The site on this c-type cytochrome from Zoogloea poses a problem of mixed chemistry. Its largely helical surface sets acidic and basic side chains among nonpolar ones, so a binder must cover greasy patches without stranding charges away from water.

Target sequence: MAARLLTCAFALFATTSPLHAVEVADPNVKVDTSGLATLSGNPASNPYRGNARAADIGRTAFNQACARCHGIDAVNKGQVGPDLTKMDRACRRITDPAVQRLCVEDNDDFFLKSVQQGKVRVGVVHMPAWQDVLSPAAIWTLRTFLETRRGQ

Starting sequence of the 65-residue minibinder: MSKKRYLIENEDGKKVILDDDEEVEDDEDINRIFRIAKKALEDRPEVELVNSEGLRYTVYLIEKE

Every structure and outcome here is a computed prediction, not a measurement. Each step makes one or two replacements in the parent sequence, meaning the best binder so far. Residues belong to the binder unless assigned to the target.

Problem 1. Assume D26->L and R35->Q are introduced. Loop residue D26 has no steady target contact, while R35 in helix 1 forms a salt bridge with target D106. Is binding predicted to drop?

Solution. Yes, it is predicted to drop steeply, and the binder cannot be placed reliably. Losing the charge pair is a plausible cause, though the two replacements are not separated.

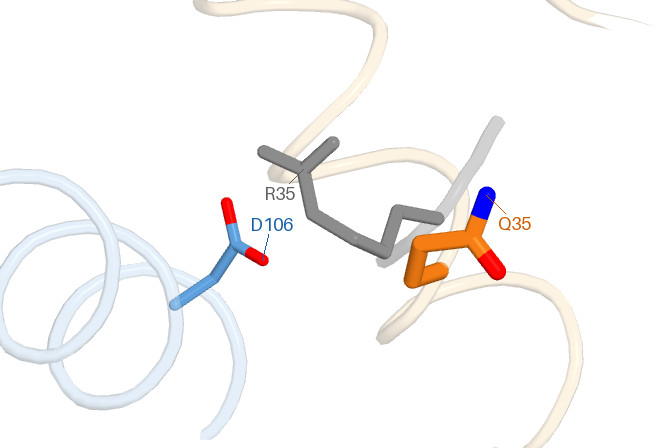
R35->Q is laid onto the parent pose beside target D106, with the old side chain gray, the new one orange and the target blue. Throughout, dashed lines are the polar contacts of just the one model drawn; a bond that most other predictions lack is treated as absent in the text.

Problem 2. E48 in strand 3 only grazes target V99. Would you expect E48->F to help the binder engage the target?

Solution. No, it is predicted to hinder engagement severely, and no dependable pose emerges. So faint a contact does not explain the loss.

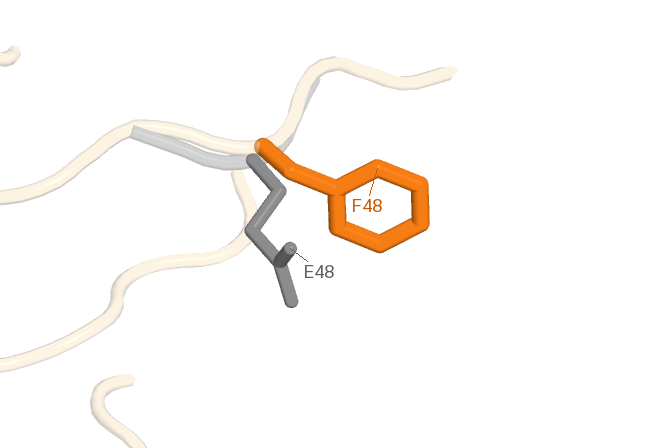
E48->F is shown with no target residue near enough to draw.

Problem 3. R35 pairs with target D106, and loop residue R44 with target D96. In what direction, if any, would R35->H with R44->V move binding?

Solution. Far downward, in the prediction, with the placement uncertain. Valine is uncharged and histidine mostly so, which probably costs both salt bridges.

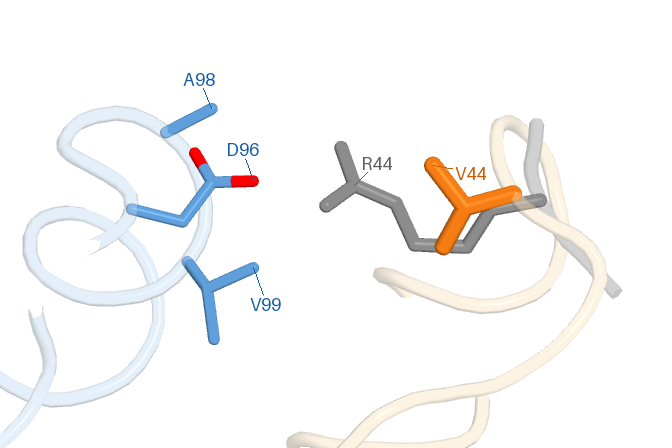
R44->V is laid onto the parent pose near target D96, A98 and V99.

Problem 4. E28 in helix 1 brushes target F110 and K119, and loop residue S52 brushes target A90. Does E28->L with S52->L leave binding unchanged?

Solution. Yes, predicted binding is about the same, and the parent sequence stays. L28 finds no steady partner, while L52 makes a backbone hydrogen bond to target R89. Neither leucine appears to add useful packing.

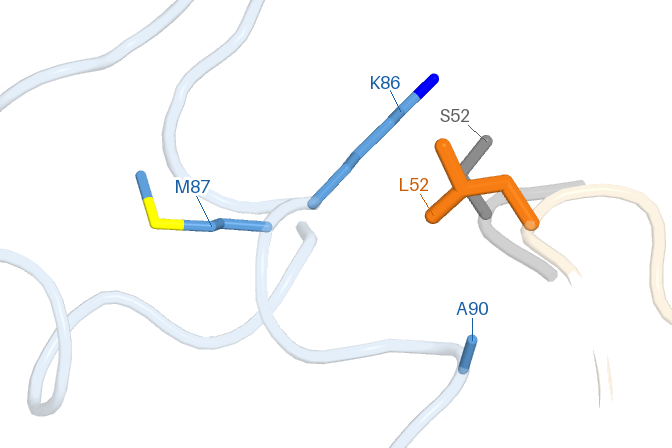
S52->L is shown with target K86, M87 and A90.

Problem 5. G54 in strand 4 lies just within reach of target R93. Should the G54->S variant bind worse than the parent sequence?

Solution. Yes, it is predicted to bind far worse, with no trustworthy placement. The position may need glycine's small size or backbone freedom.

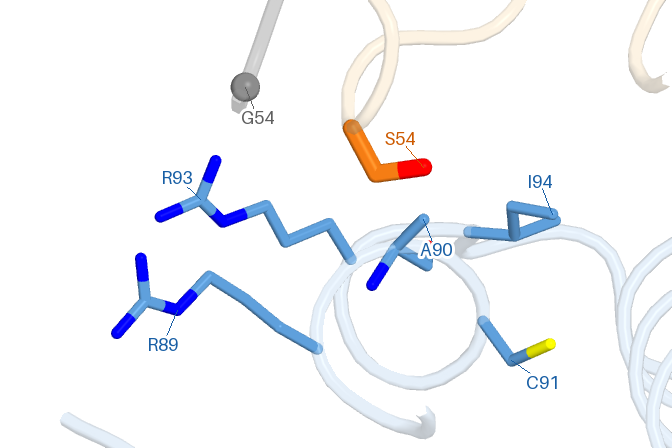
G54->S is laid onto the parent pose near target R89, A90 and R93.

Problem 6. Assume R35->M alone is introduced, at the helix position that pairs with target D106. Is binding predicted to drop?

Solution. Yes, a sharp drop is predicted, and the complex is poorly defined. Methionine is long and flexible but neutral, which suggests that arginine's charged tip matters.

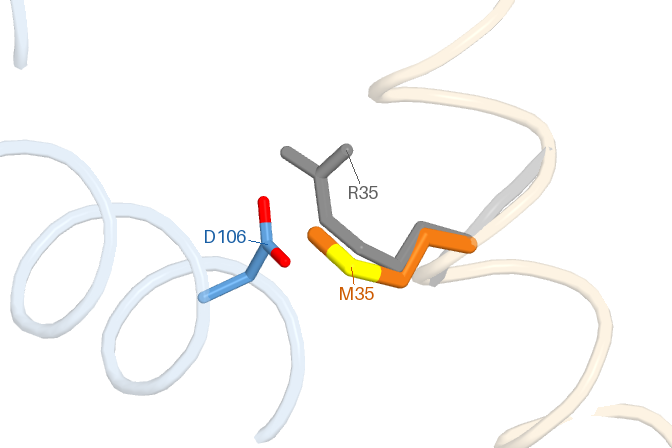
R35->M is laid onto the parent pose beside target D106.

Problem 7. R32 in helix 1 also forms a salt bridge with target D106. Would you expect R32->Q to help engagement?

Solution. Yes, it is predicted to help, and Q32 enters the parent sequence. It hydrogen-bonds to target D106 and N107. With R35 already pairing with the aspartate, an amide that both donates and accepts hydrogen bonds may serve better than a second positive charge.

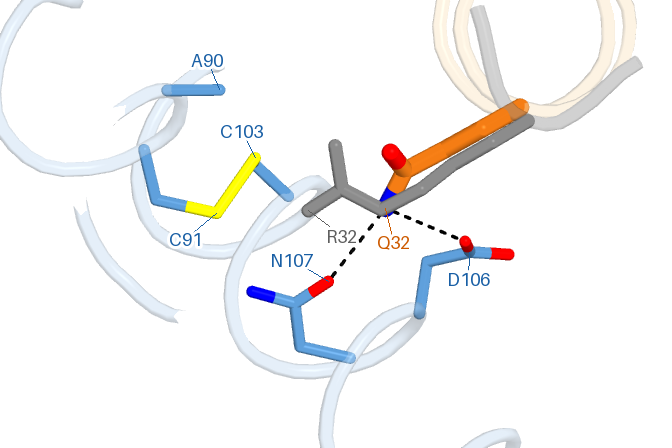
R32->Q is shown with target C103, D106 and N107.

Problem 8. I36 in helix 1 rests against target L102, C103 and D106, while R44 pairs with target D96. Which way, if any, would I36->M with R44->Y move binding?

Solution. Predicted binding moves far downward, leaving no reliable pose. Tyrosine cannot keep the salt bridge, and the longer methionine may fit poorly; either could be responsible.

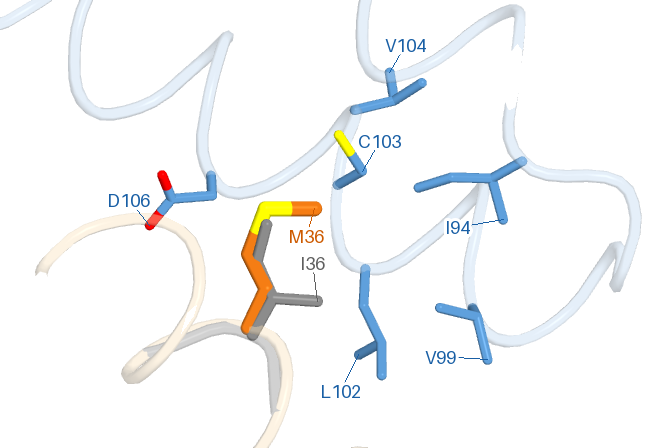
I36->M is laid onto the parent pose near target L102, C103 and D106.

Problem 9. I36 contacts target L102, C103 and D106, and V50 in strand 3 lies against target R93. Does I36->V with V50->P leave binding unchanged?

Solution. No, predicted binding goes up, and both are carried forward. The smaller V36 keeps the same partners, P50 reaches target I94 as well as R93, and R35 now also nestles against target D106. The surfaces may fit more closely, though neither replacement can be credited alone.

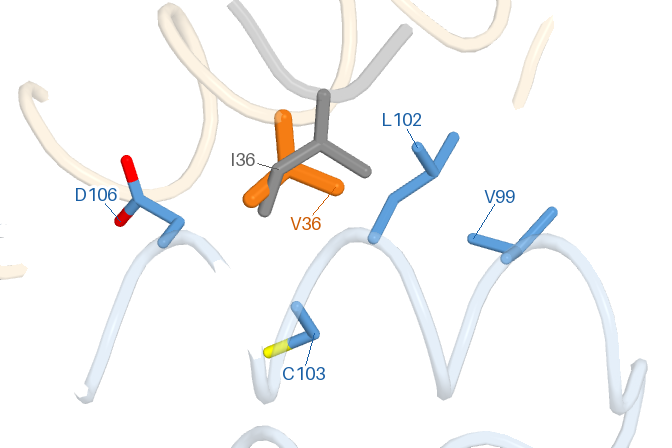
I36->V is shown with target V99, L102, C103 and D106.

Problem 10. Q32 hydrogen-bonds to target N107, and N51 in strand 3 skims target A90 and R93. Should a variant with Q32->T and N51->Y bind worse than the parent sequence?

Solution. Yes, far worse by prediction, with no convincing pose. Threonine may be too short for the hydrogen bond, or tyrosine too bulky for its surroundings.

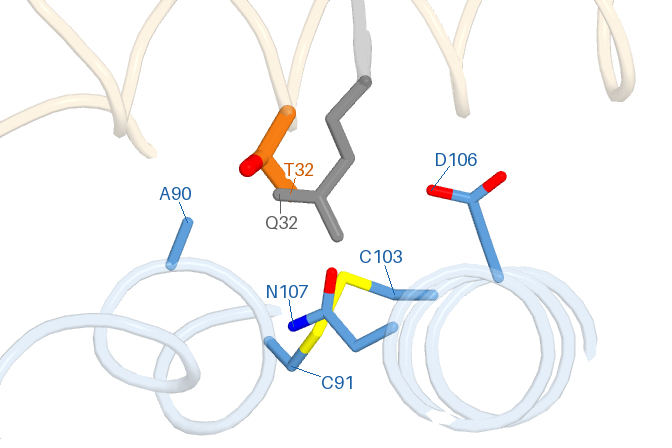
Q32->T is shown with target C103, D106 and N107.

Problem 11. R35 now lies against target D106 and F110 while keeping its salt bridge. If R35->L is introduced, is binding predicted to drop?

Solution. Yes, it is predicted to drop heavily, and the binder's position becomes uncertain. As with methionine, nonpolar bulk seems no substitute for the charge pair.

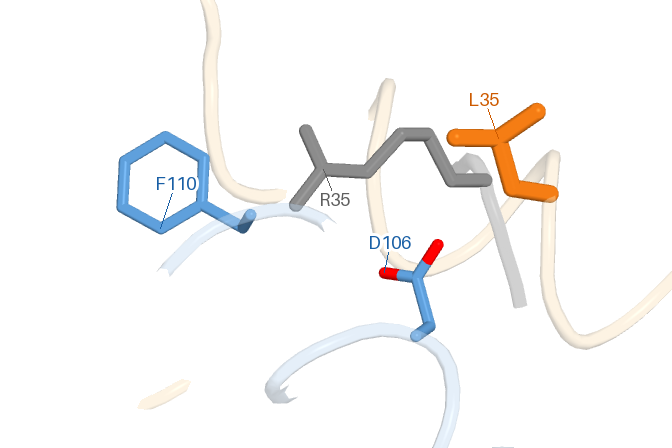
R35->L is shown with target D106 and F110.

Problem 12. N10 in strand 1 has no steady target contact, and E28 only grazes target F110. Would you expect N10->D with E28->I to help engagement?

Solution. Yes, the pair is predicted to help, and both join the parent sequence. D10 still has no steady partner, but I28 settles against target P82, K86 and M87. D29 gains a salt bridge with target K86, and Q32 both touches target M87 and hydrogen-bonds to its backbone, while V47 leaves target V99. Isoleucine's branched shape may seat the helix here. Leucine found no such contacts in step 4, although its parent sequence and companion replacement differed.

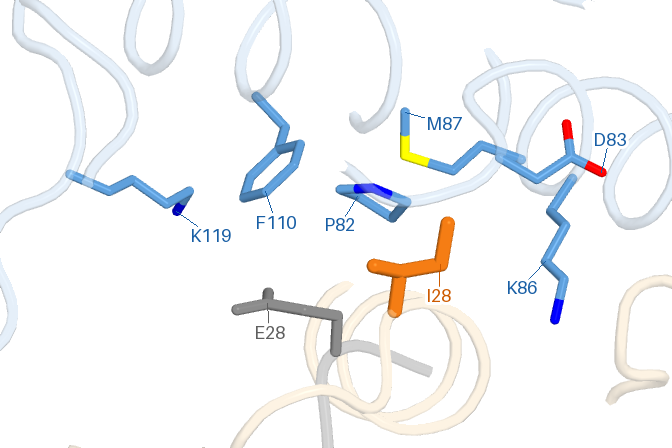
E28->I is shown with target P82, K86, M87 and F110.

Problem 13. I28 sits against target P82, K86 and M87, and R44 pairs with target D96. In what direction, if any, would I28->V with R44->F move binding?

Solution. Steeply downward, as modelled. V28 touches target F110 instead, and F44 has no steady partner. D29 loses target K86, and Q32 trades target M87 for a hydrogen bond to target D106. Shorter reach at 28 and lost charge at 44 could both contribute.

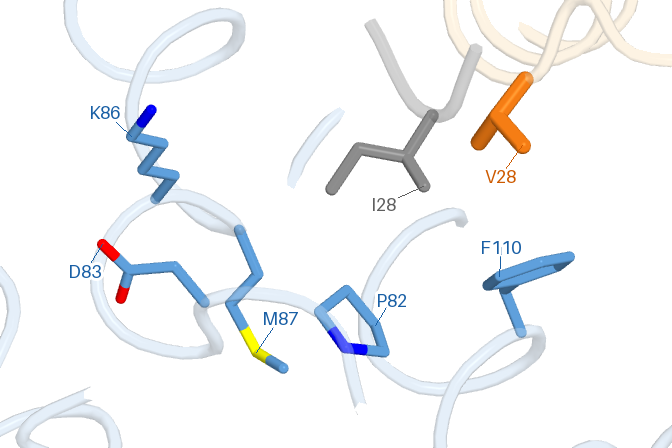
I28->V is shown with target P82, K86, M87 and F110.

Problem 14. I28 contacts target P82, K86 and M87. S52 now rests on target K86 and R89, with a backbone hydrogen bond to target R93. Does I28->E with S52->P leave binding unchanged?

Solution. No, predicted binding goes down. P52 keeps the backbone bond but rests on target A90. E28 shifts to target F110, which R35 loses, and Q32 again trades target M87 for D106. Glutamate probably suits the nonpolar patch less well, though proline may share the blame.

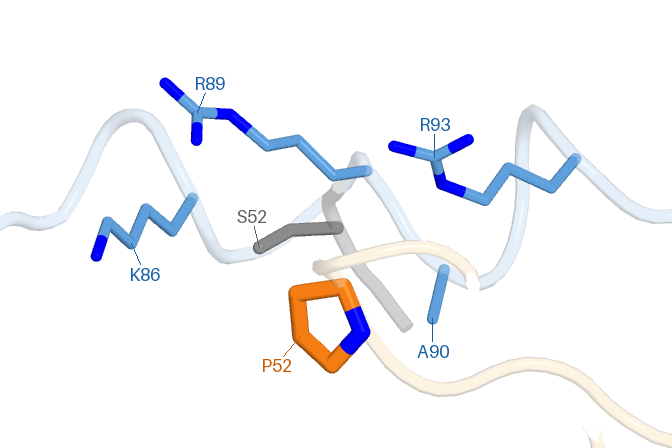
S52->P is shown with target K86, R89, A90 and R93.

Problem 15. R44 pairs with target D96, and P50 lies against target R93 and I94. Should a variant with R44->K and P50->V bind worse than the parent sequence?

Solution. Yes, it is predicted to bind far worse. K44 keeps the salt bridge, but V50 holds only target R93, D29 loses target K86, and Q32 swaps target M87 for D106. Proline's rigidity or arginine's broader tip may help align the whole interface; this step cannot tell which.

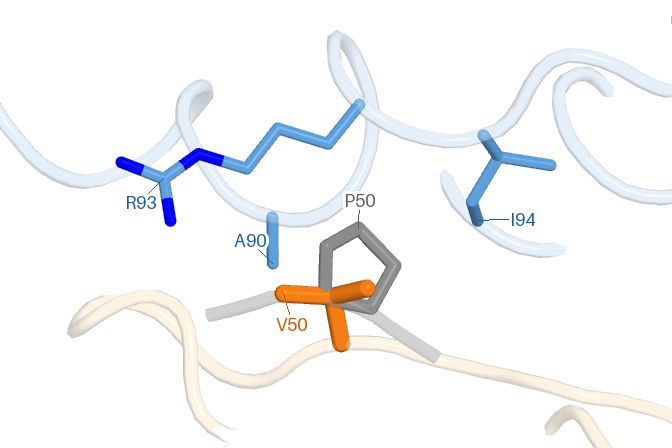
P50->V is shown with target A90, R93 and I94.

Problem 16. Assume E23->V and Q32->F are introduced. Loop residue E23 has no steady target contact, while Q32 touches target M87 and hydrogen-bonds to its backbone and to target N107. Is binding predicted to drop?

Solution. Yes, it is predicted to drop. V23 finds no partner, and F32 presses against target M87, A90, C91 and C103. V47 regains target V99, but E53 loses its salt bridge with target R89. The added packing apparently fails to repay the lost polar bonds.

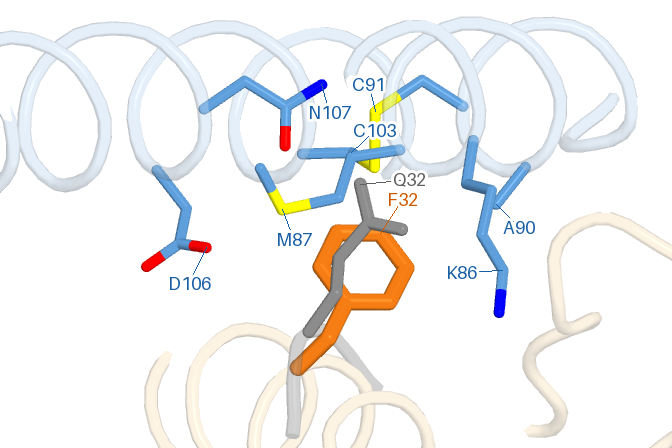
Q32->F is shown with target M87, A90, C91, C103 and N107.

Problem 17. K39 in helix 1 leans on target L102. Would you expect K39->Y to help engagement?

Solution. No, it is predicted to hinder engagement. Y39 still leans on target L102, so the contacts leave the decline unexplained.

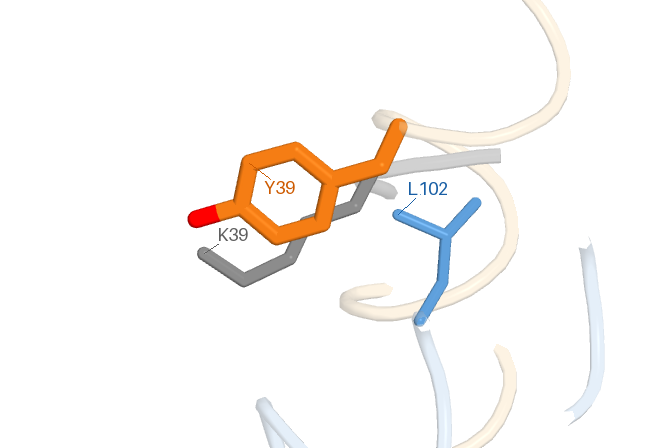
K39->Y is shown with target L102.

The best design comes from step 12 and carries N10->D, E28->I, R32->Q, I36->V and V50->P. It is predicted to bind far better than the start, with a confidently modelled interface.

Final sequence: MSKKRYLIEDEDGKKVILDDDEEVEDDIDINQIFRVAKKALEDRPEVELPNSEGLRYTVYLIEKE

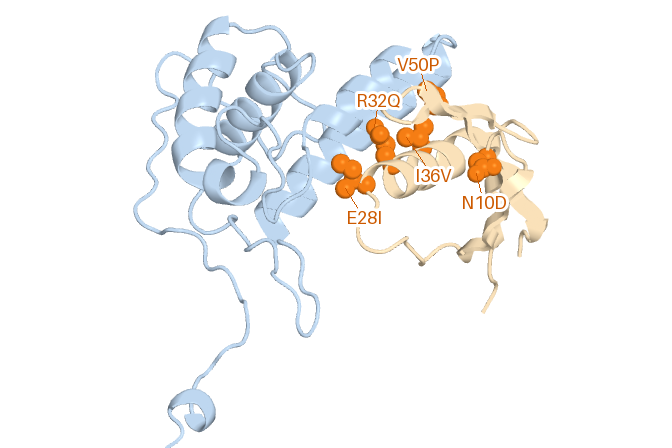
The final complex shows the target in pale blue and the binder in pale orange, with side chains that differ from the start as orange spheres.

For this target, the predictions favor a binder helix that mixes compact nonpolar side chains with well-placed polar ones. The clearest cases, each isolated by a single replacement, are arginine at 35, paired with target D106, and glutamine at 32, which ends up bonding to target N107 and the M87 backbone. Paired replacements support isoleucine at 28 against target P82, K86 and M87, valine at 36 against target L102 and C103, and proline at strand position 50 against target R93 and I94.

Around this core, the favored design pairs R44 with target D96, and the acidic D26, D29 and E53 with target R121, K86 and R89 respectively. The predictions disfavor removing the charge at 35, placing aromatic rings at 39 or 48, and exchanging G54 for serine. Replacing R44, or putting threonine or phenylalanine at 32, also looks risky, though each was tried only alongside another replacement.